# Minibinder variants against tRNA (guanine(46)-N(7))-methyltransferase

The target was tRNA (guanine(46)-N(7))-methyltransferase from Gammaproteobacteria.

Target sequence: MPSSKKAYNAMLALADETGTGPIVDFGSGWGNFVIPMAKRNPQRQVIGYELSLLPWLSSTLLKKIARLKNLTLYRQNFHQVNLPATAVIVCYLYPQAMHKIKHQLLAKQPKVDFLISNNFALPSCQPEKIIRLDDFYKSPVYLYKIDKIKG

Starting minibinder sequence: SNHIFEMIDDATNGAKFMYEVTMKAIKAEDSKELKEEPVQDFEDFNEMMLDYLAEEIEEAGDEDADEQFEKLDELREEVDEYVKELKEWVKNN

Folding the sequences together gives this model.
Amino acid sequence: MPSSKKAYNAMLALADETGTGPIVDFGSGWGNFVIPMAKRNPQRQVIGYELSLLPWLSSTLLKKIARLKNLTLYRQNFHQVNLPATAVIVCYLYPQAMHKIKHQLLAKQPKVDFLISNNFALPSCQPEKIIRLDDFYKSPVYLYKIDKIKG
Amino acid sequence: SNHIFEMIDDATNGAKFMYEVTMKAIKAEDSKELKEEPVQDFEDFNEMMLDYLAEEIEEAGDEDADEQFEKLDELREEVDEYVKELKEWVKNN
């Protein structure tokens, strides 16, 4: 899966630019982002939310095998959780979910510093930075500074 | 070195556990198409696990690396047998 690996590498590189706040992966899936993120940033809190049983169980086993004490994986709906202050949201979600996330950020106004999104933009929001993948579709990975979208 | 051998042992137990979970999941499904998804998920889990462990062995550079890779190959063979069993069950049911 070369394009998926390129996307995860771009997301990791962008996350490294967001300081030391907690990383929160909305839909952590099989752990392709949270596992390497936790490994390369052992002093940074990494949190994953995943509703699907097998992905959550698999990634939890990988976390335990890898002894990643800074990684926590919850089987919960990420639309319903409270985010820690200075959090950085990471996601790869369909456009409908991006609309809902934007609405929740504006309505709840949490103290989240950044959002990183693979392939799908926050609607009508100006990204701070875009990485275009070296793949067939030149897929974008977006970085948003949340203070700028709360305007 | 001893840390990596323990990781491989934990992964061996993890692969067996995930095999048992996957077998239960496919036995609970009525359609053949829905049975194939958990089998693919099991393959993906083990590919990630084996790749992670291979990278750990290379990064550590221990004197025991050859033995660690040998044990990792043994785990890969066990995973291949689990995958064969799962696919055979789906084919026959």

All structures and all changes in binding described here were computational predictions, and none was checked by experiment.

1. The first round made p.Ala25Phe in helix 1 of the binder, where alanine had no consistent contact with the target. The variant ranked better than the starting design and became the current lead. Phenylalanine made no lasting contact in this model either, so the contacts did not explain the gain.

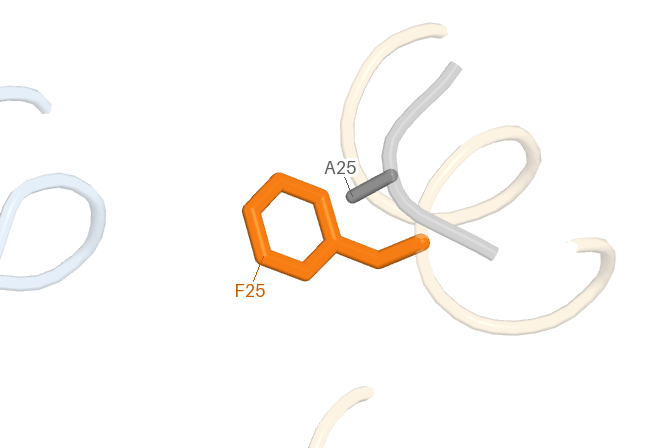
Close-up of p.Ala25Phe, with the old side chain gray and the new one orange; target residues, blue in other close-ups, were too distant to draw. Each close-up shows one of several predicted models, with close polar atoms joined by dashes; the discussion ignores those that don't recur across predictions.

2. The mutation p.Tyr52Asp replaced a helix 2 tyrosine that rested against target Ile35, Lys39 and Ala66. The modelled interface deteriorated sharply, and tyrosine was retained. The variant could not be placed reliably on the target. A short, charged side chain probably could not cover the largely nonpolar surface that the ring had occupied.

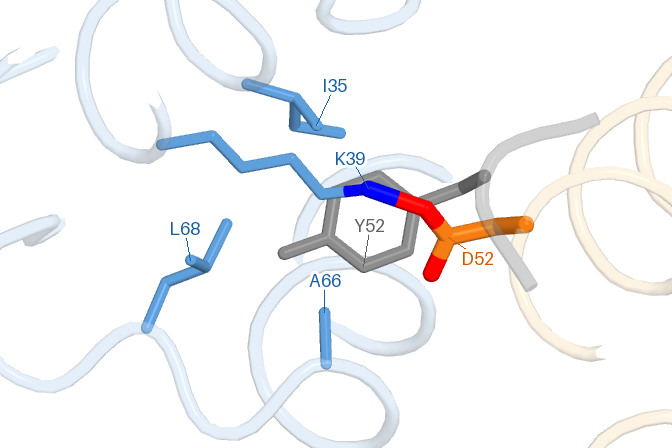
Binder p.Tyr52Asp with target Ile35, Lys39, Ala66 and Leu68.

3. In helix 1, p.Gly14Ile added a branched side chain where glycine had only grazed target Leu61. It ranked lower than the current lead and was dropped. Isoleucine packed against target Leu61 and Ile65, and binder Phe17 also reached Leu61. Despite these added contacts, the extra bulk may have kept the helix from seating comfortably.

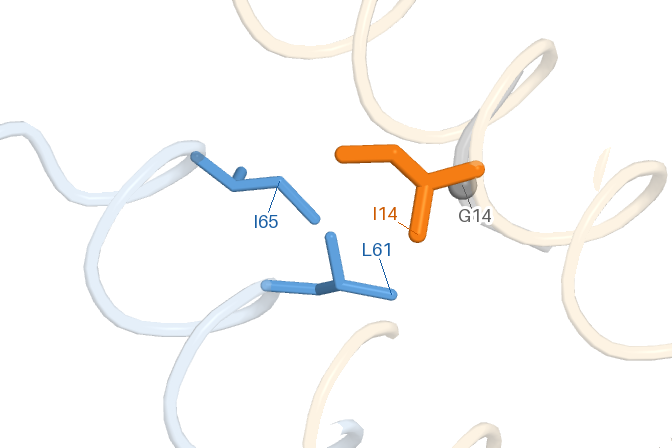
Binder p.Gly14Ile beside target Leu61 and Ile65.

4. With p.Glu6Gln, helix 1 lost a negative charge at a position that made only marginal contact with target Arg67 in the current lead. The predicted effect was negative, so glutamate stayed. Glutamine also just brushed Arg67, while binder Phe45 and Met48 gained contact with target Trp30. Since the two side chains are similar in size, lost electrostatic attraction to the arginine was the likely cause.

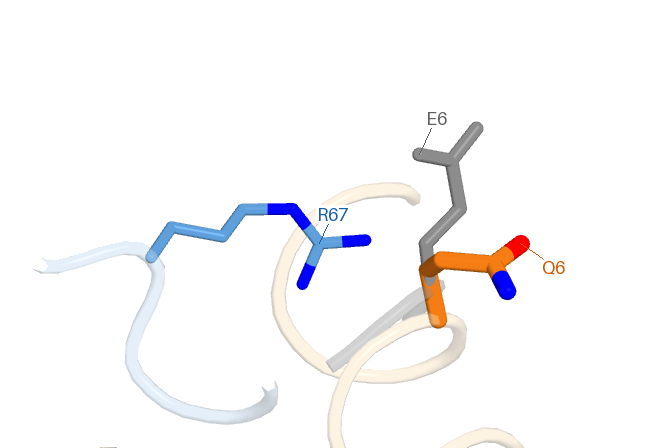
Binder p.Glu6Gln near target Arg67.

5. The mutation p.Phe17Met exchanged a helix 1 aromatic ring lying on target Leu57 for a flexible hydrophobic chain. This variant ranked worse and was set aside. Methionine touched target Leu57 and Leu61, and binder His3 met target Arg67, but binder Tyr52 lost target Ile35. The rigid ring may have supported a better fit across the interface.

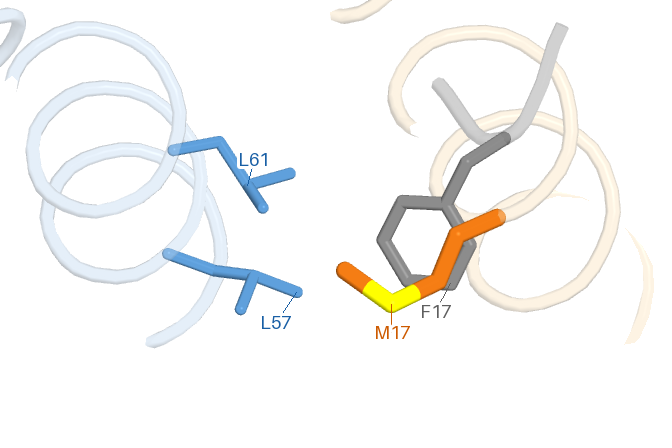
Binder p.Phe17Met with target Leu57 and Leu61.

6. Near the start of helix 1, p.His3Met replaced a histidine with no persistent target contact. The modelled interface improved greatly, and the mutation joined p.Ala25Phe in the current lead. Methionine had no regular partner on the target either, leaving the gain unexplained by contacts. Its greater tendency to form a helix was one possible contribution.

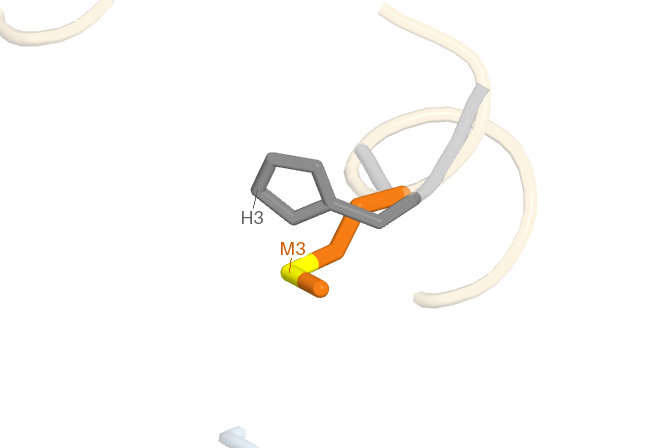
Binder p.His3Met, with no target residue near enough to draw.

7. The mutation p.Leu53Arg put a positive charge in helix 2, at a leucine that did not consistently touch the target. It was predicted to be strongly deleterious and was rejected. No dependable bound arrangement emerged. Arginine may have disturbed the binder's own packing or repelled target Lys39, which lay against the neighbouring binder Tyr52, but there were no contacts to support either explanation.

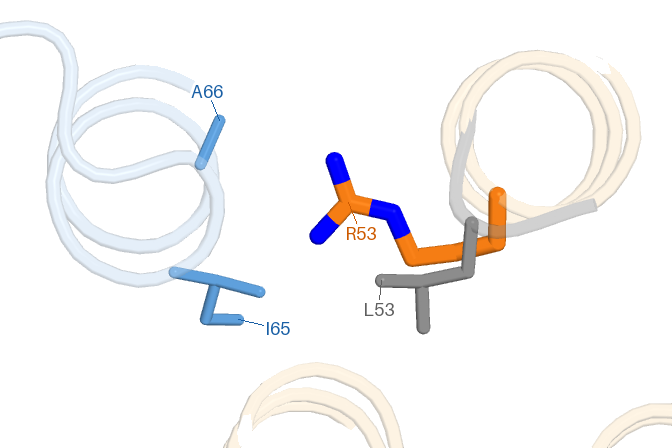
Binder p.Leu53Arg with target Ile65 and Ala66.

8. In helix 1, p.Asp10Lys reversed the charge of a residue that formed a salt bridge with target Arg67. The variant ranked far lower, and aspartate was kept. Lysine placed its positive charge close to the arginine. Binder Met7 and Ala11 lost their respective contacts with target Ala66 and Ile65, and binder Glu55 lost its bridge to target Lys39, although binder Phe45 and Met48 picked up target Trp30. Replacing attraction with repulsion probably shifted the binder on the site.

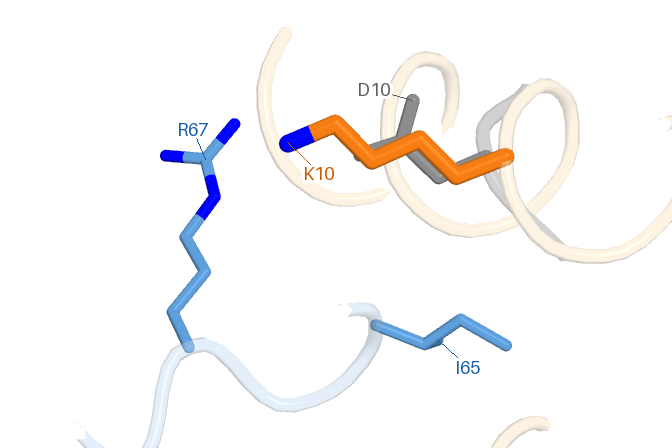
Binder p.Asp10Lys beside target Ile65 and Arg67.

9. The mutation p.Met18Leu altered a helix 1 residue that sat against target Leu57 and Leu61. It was predicted to be beneficial and was carried into the current lead. Leucine kept both contacts and added target Ser58. Binder Phe45 gained target Trp30 but left Leu61, while binder Met7 and Met48 lost target Ala66 and Leu62, respectively. The branched, less flexible leucine may have fitted this hydrophobic patch at a lower cost in conformational freedom.

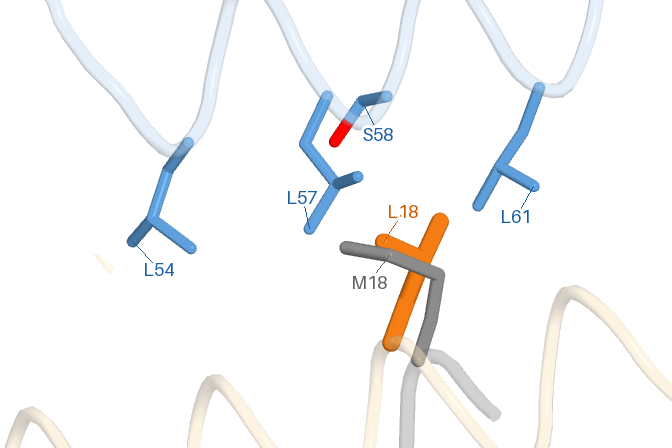
Binder p.Met18Leu among target Leu54, Leu57, Ser58 and Leu61.

10. In helix 2, p.Asp44Asn neutralized an aspartate that had no sustained contact with the target. The mutation was predicted to be neutral, and the current lead was unchanged. Asparagine likewise found no partner, suggesting that charge at this position mattered little to the interface.

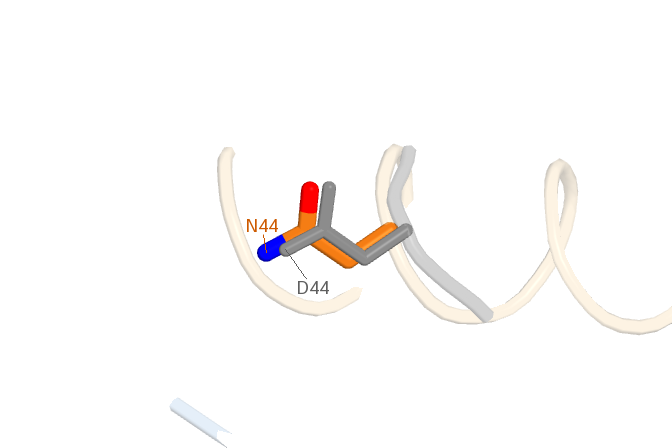
Binder p.Asp44Asn, with no target residue close enough to show.

11. The mutation p.Asp10Glu lengthened the helix 1 acid that paired with target Arg67. It ranked about level with the current lead and was not adopted. Glutamate preserved the salt bridge, although binder Ala11 lost contact with target Ile65. Together with round 8, this suggested that the charge at binder position 10 mattered more than its exact reach.

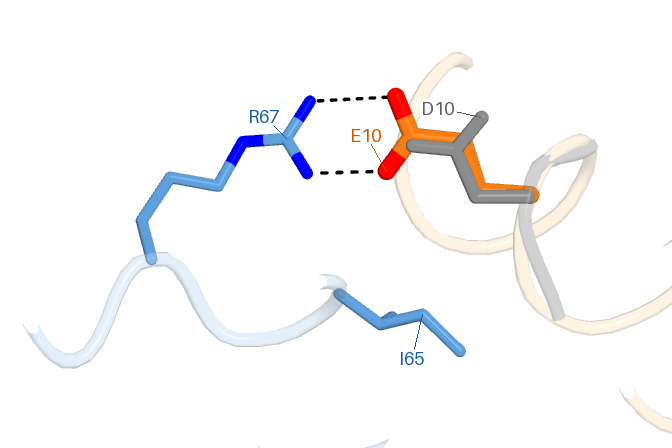
Binder p.Asp10Glu with target Ile65 and Arg67.

12. With p.Glu56Leu, a hydrophobic residue replaced a helix 2 glutamate that was salt-bridged to target Lys39. The predicted effect was strongly negative, and glutamate remained. Leucine scarcely reached the lysine, while binder Met7 regained target Ala66. Loss of the charge pair was the likely reason, and the nearby acids on the binder apparently could not compensate.

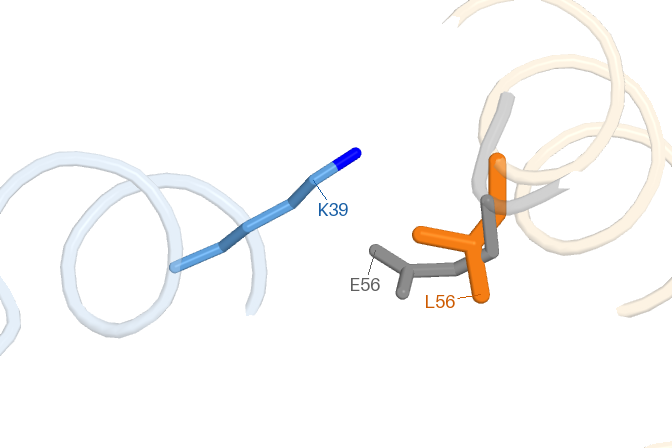
Binder p.Glu56Leu near target Lys39.

13. One turn farther along helix 2, p.Glu59Lys reversed the charge of another salt-bridge partner of target Lys39. The variant ranked much worse and was discarded. Its position on the target was too uncertain for contacts to be assigned. The new lysine probably both removed an attraction and repelled the target's lysine.

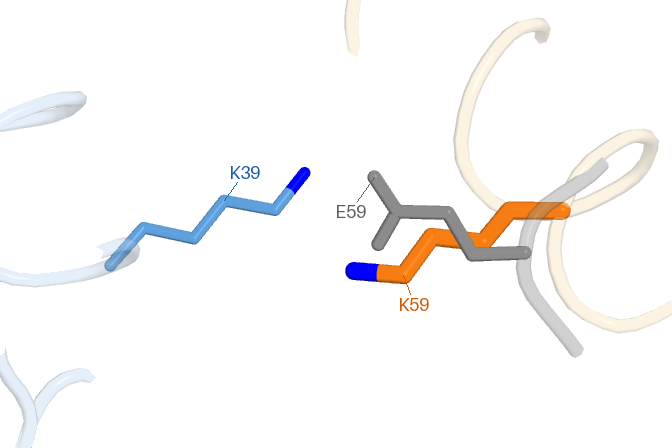
Binder p.Glu59Lys with target Lys39.

14. The mutation p.Met7Asp introduced an acid in helix 1, where methionine lay against target Arg67. The modelled interface deteriorated severely, so methionine was kept. The prediction gave no trustworthy binding geometry. Although an acid can pair with arginine, this position seemed to need a long nonpolar side chain, and aspartate may also have destabilized the helix.

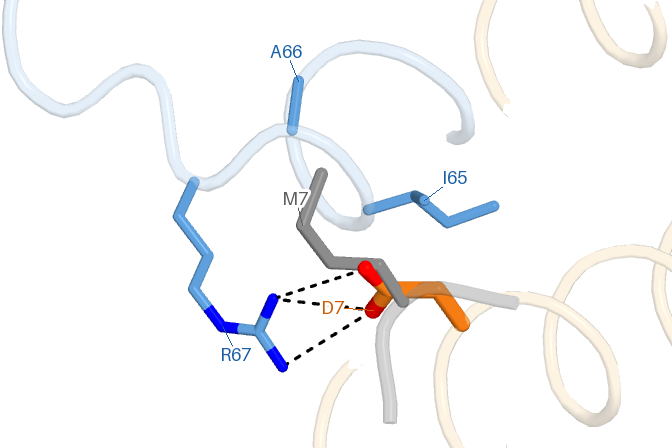
Binder p.Met7Asp beside target Ile65, Ala66 and Arg67.

15. In helix 2, p.Phe45His substituted a smaller, polar ring for one that contacted target Trp30, Ser58 and Leu62. It ranked far lower and was not retained. Histidine hydrogen-bonded to target Ser58 and packed against Ser58, Leu61 and Leu62, but no longer Trp30. Binder Pro38 and Met48 gained target Leu54 and Leu62, respectively, while binder Leu18 lost Ser58. The hydrogen bond probably did not repay the cost of placing a polar ring in hydrophobic surroundings.

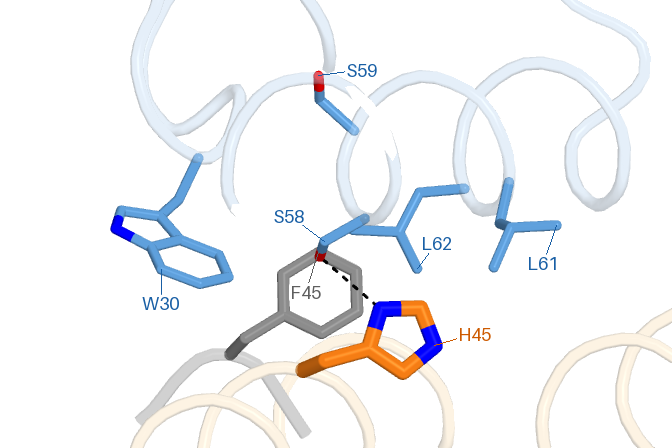
Binder p.Phe45His among target Trp30, Ser58, Ser59, Leu61 and Leu62.

16. The mutation p.Tyr52Leu placed an aliphatic side chain at the helix 2 position whose ring spanned target Ile35, Lys39 and Ala66. The predicted effect was negative, and tyrosine stayed. Leucine held only Ala66, although binder Met7 gained packing against that residue and binder Glu56 against target Lys39. The penalty was smaller than for aspartate in round 2, suggesting that hydrophobicity helped but that covering the whole patch took the ring's reach.

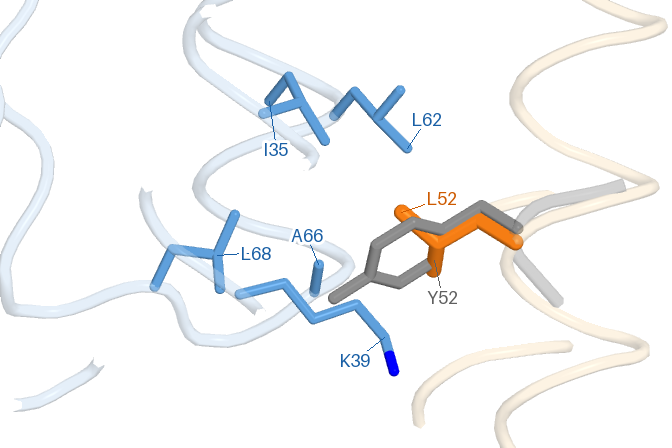
Binder p.Tyr52Leu with target Ile35, Lys39, Leu62, Ala66 and Leu68.

The best design overall was the lead from round 9, p.His3Met + p.Met18Leu + p.Ala25Phe. It ranked far better than the starting design, and its interface was predicted with confidence.

Final minibinder sequence: SNMIFEMIDDATNGAKFLYEVTMKFIKAEDSKELKEEPVQDFEDFNEMMLDYLAEEIEEAGDEDADEQFEKLDELREEVDEYVKELKEWVKNN

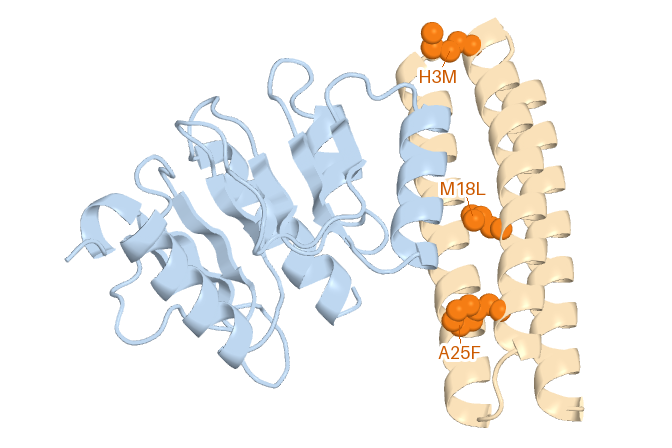
The whole final complex, with the target pale blue, the binder pale orange and the side chains that differ from the start as orange spheres.

The predictions favored a hydrophobic binder face, with acids placed to meet two basic target residues. On helix 1 of the final model, binder Ala11, Phe17 and Leu18 covered the target helix bearing Leu57, Ser58, Leu61 and Ile65. Binder Phe25 reached target Leu54, a contact not seen consistently when that mutation was introduced. On helix 2, binder Phe45 lay against target Trp30, Ser58 and Leu62, and binder Tyr52 against target Ile35, Lys39 and Ala66. Binder Asp41, Met48 and Met49 added packing but were never varied. Among the side chains compared, the preferred ones were phenylalanine at binder positions 17, 25 and 45, tyrosine at 52, leucine at 18 and glycine at 14. Methionine at 3 and leucine at 53 were also strongly favored, despite lacking regular target contacts.

Target Arg67 was best met by acids at binder positions 6 and 10, with either aspartate or glutamate serving at 10, and by binder Met7 packed alongside. Target Lys39 paired with binder Glu55, Glu56 and Glu59, of which Glu55 went untested. The predictions argued against neutralizing or reversing the tested acids in these two groups, adding bulk at binder position 14, or putting polar or charged side chains at 7, 45, 52 or 53. Extra contacts or a new hydrogen bond were not enough on their own to make a variant rank higher.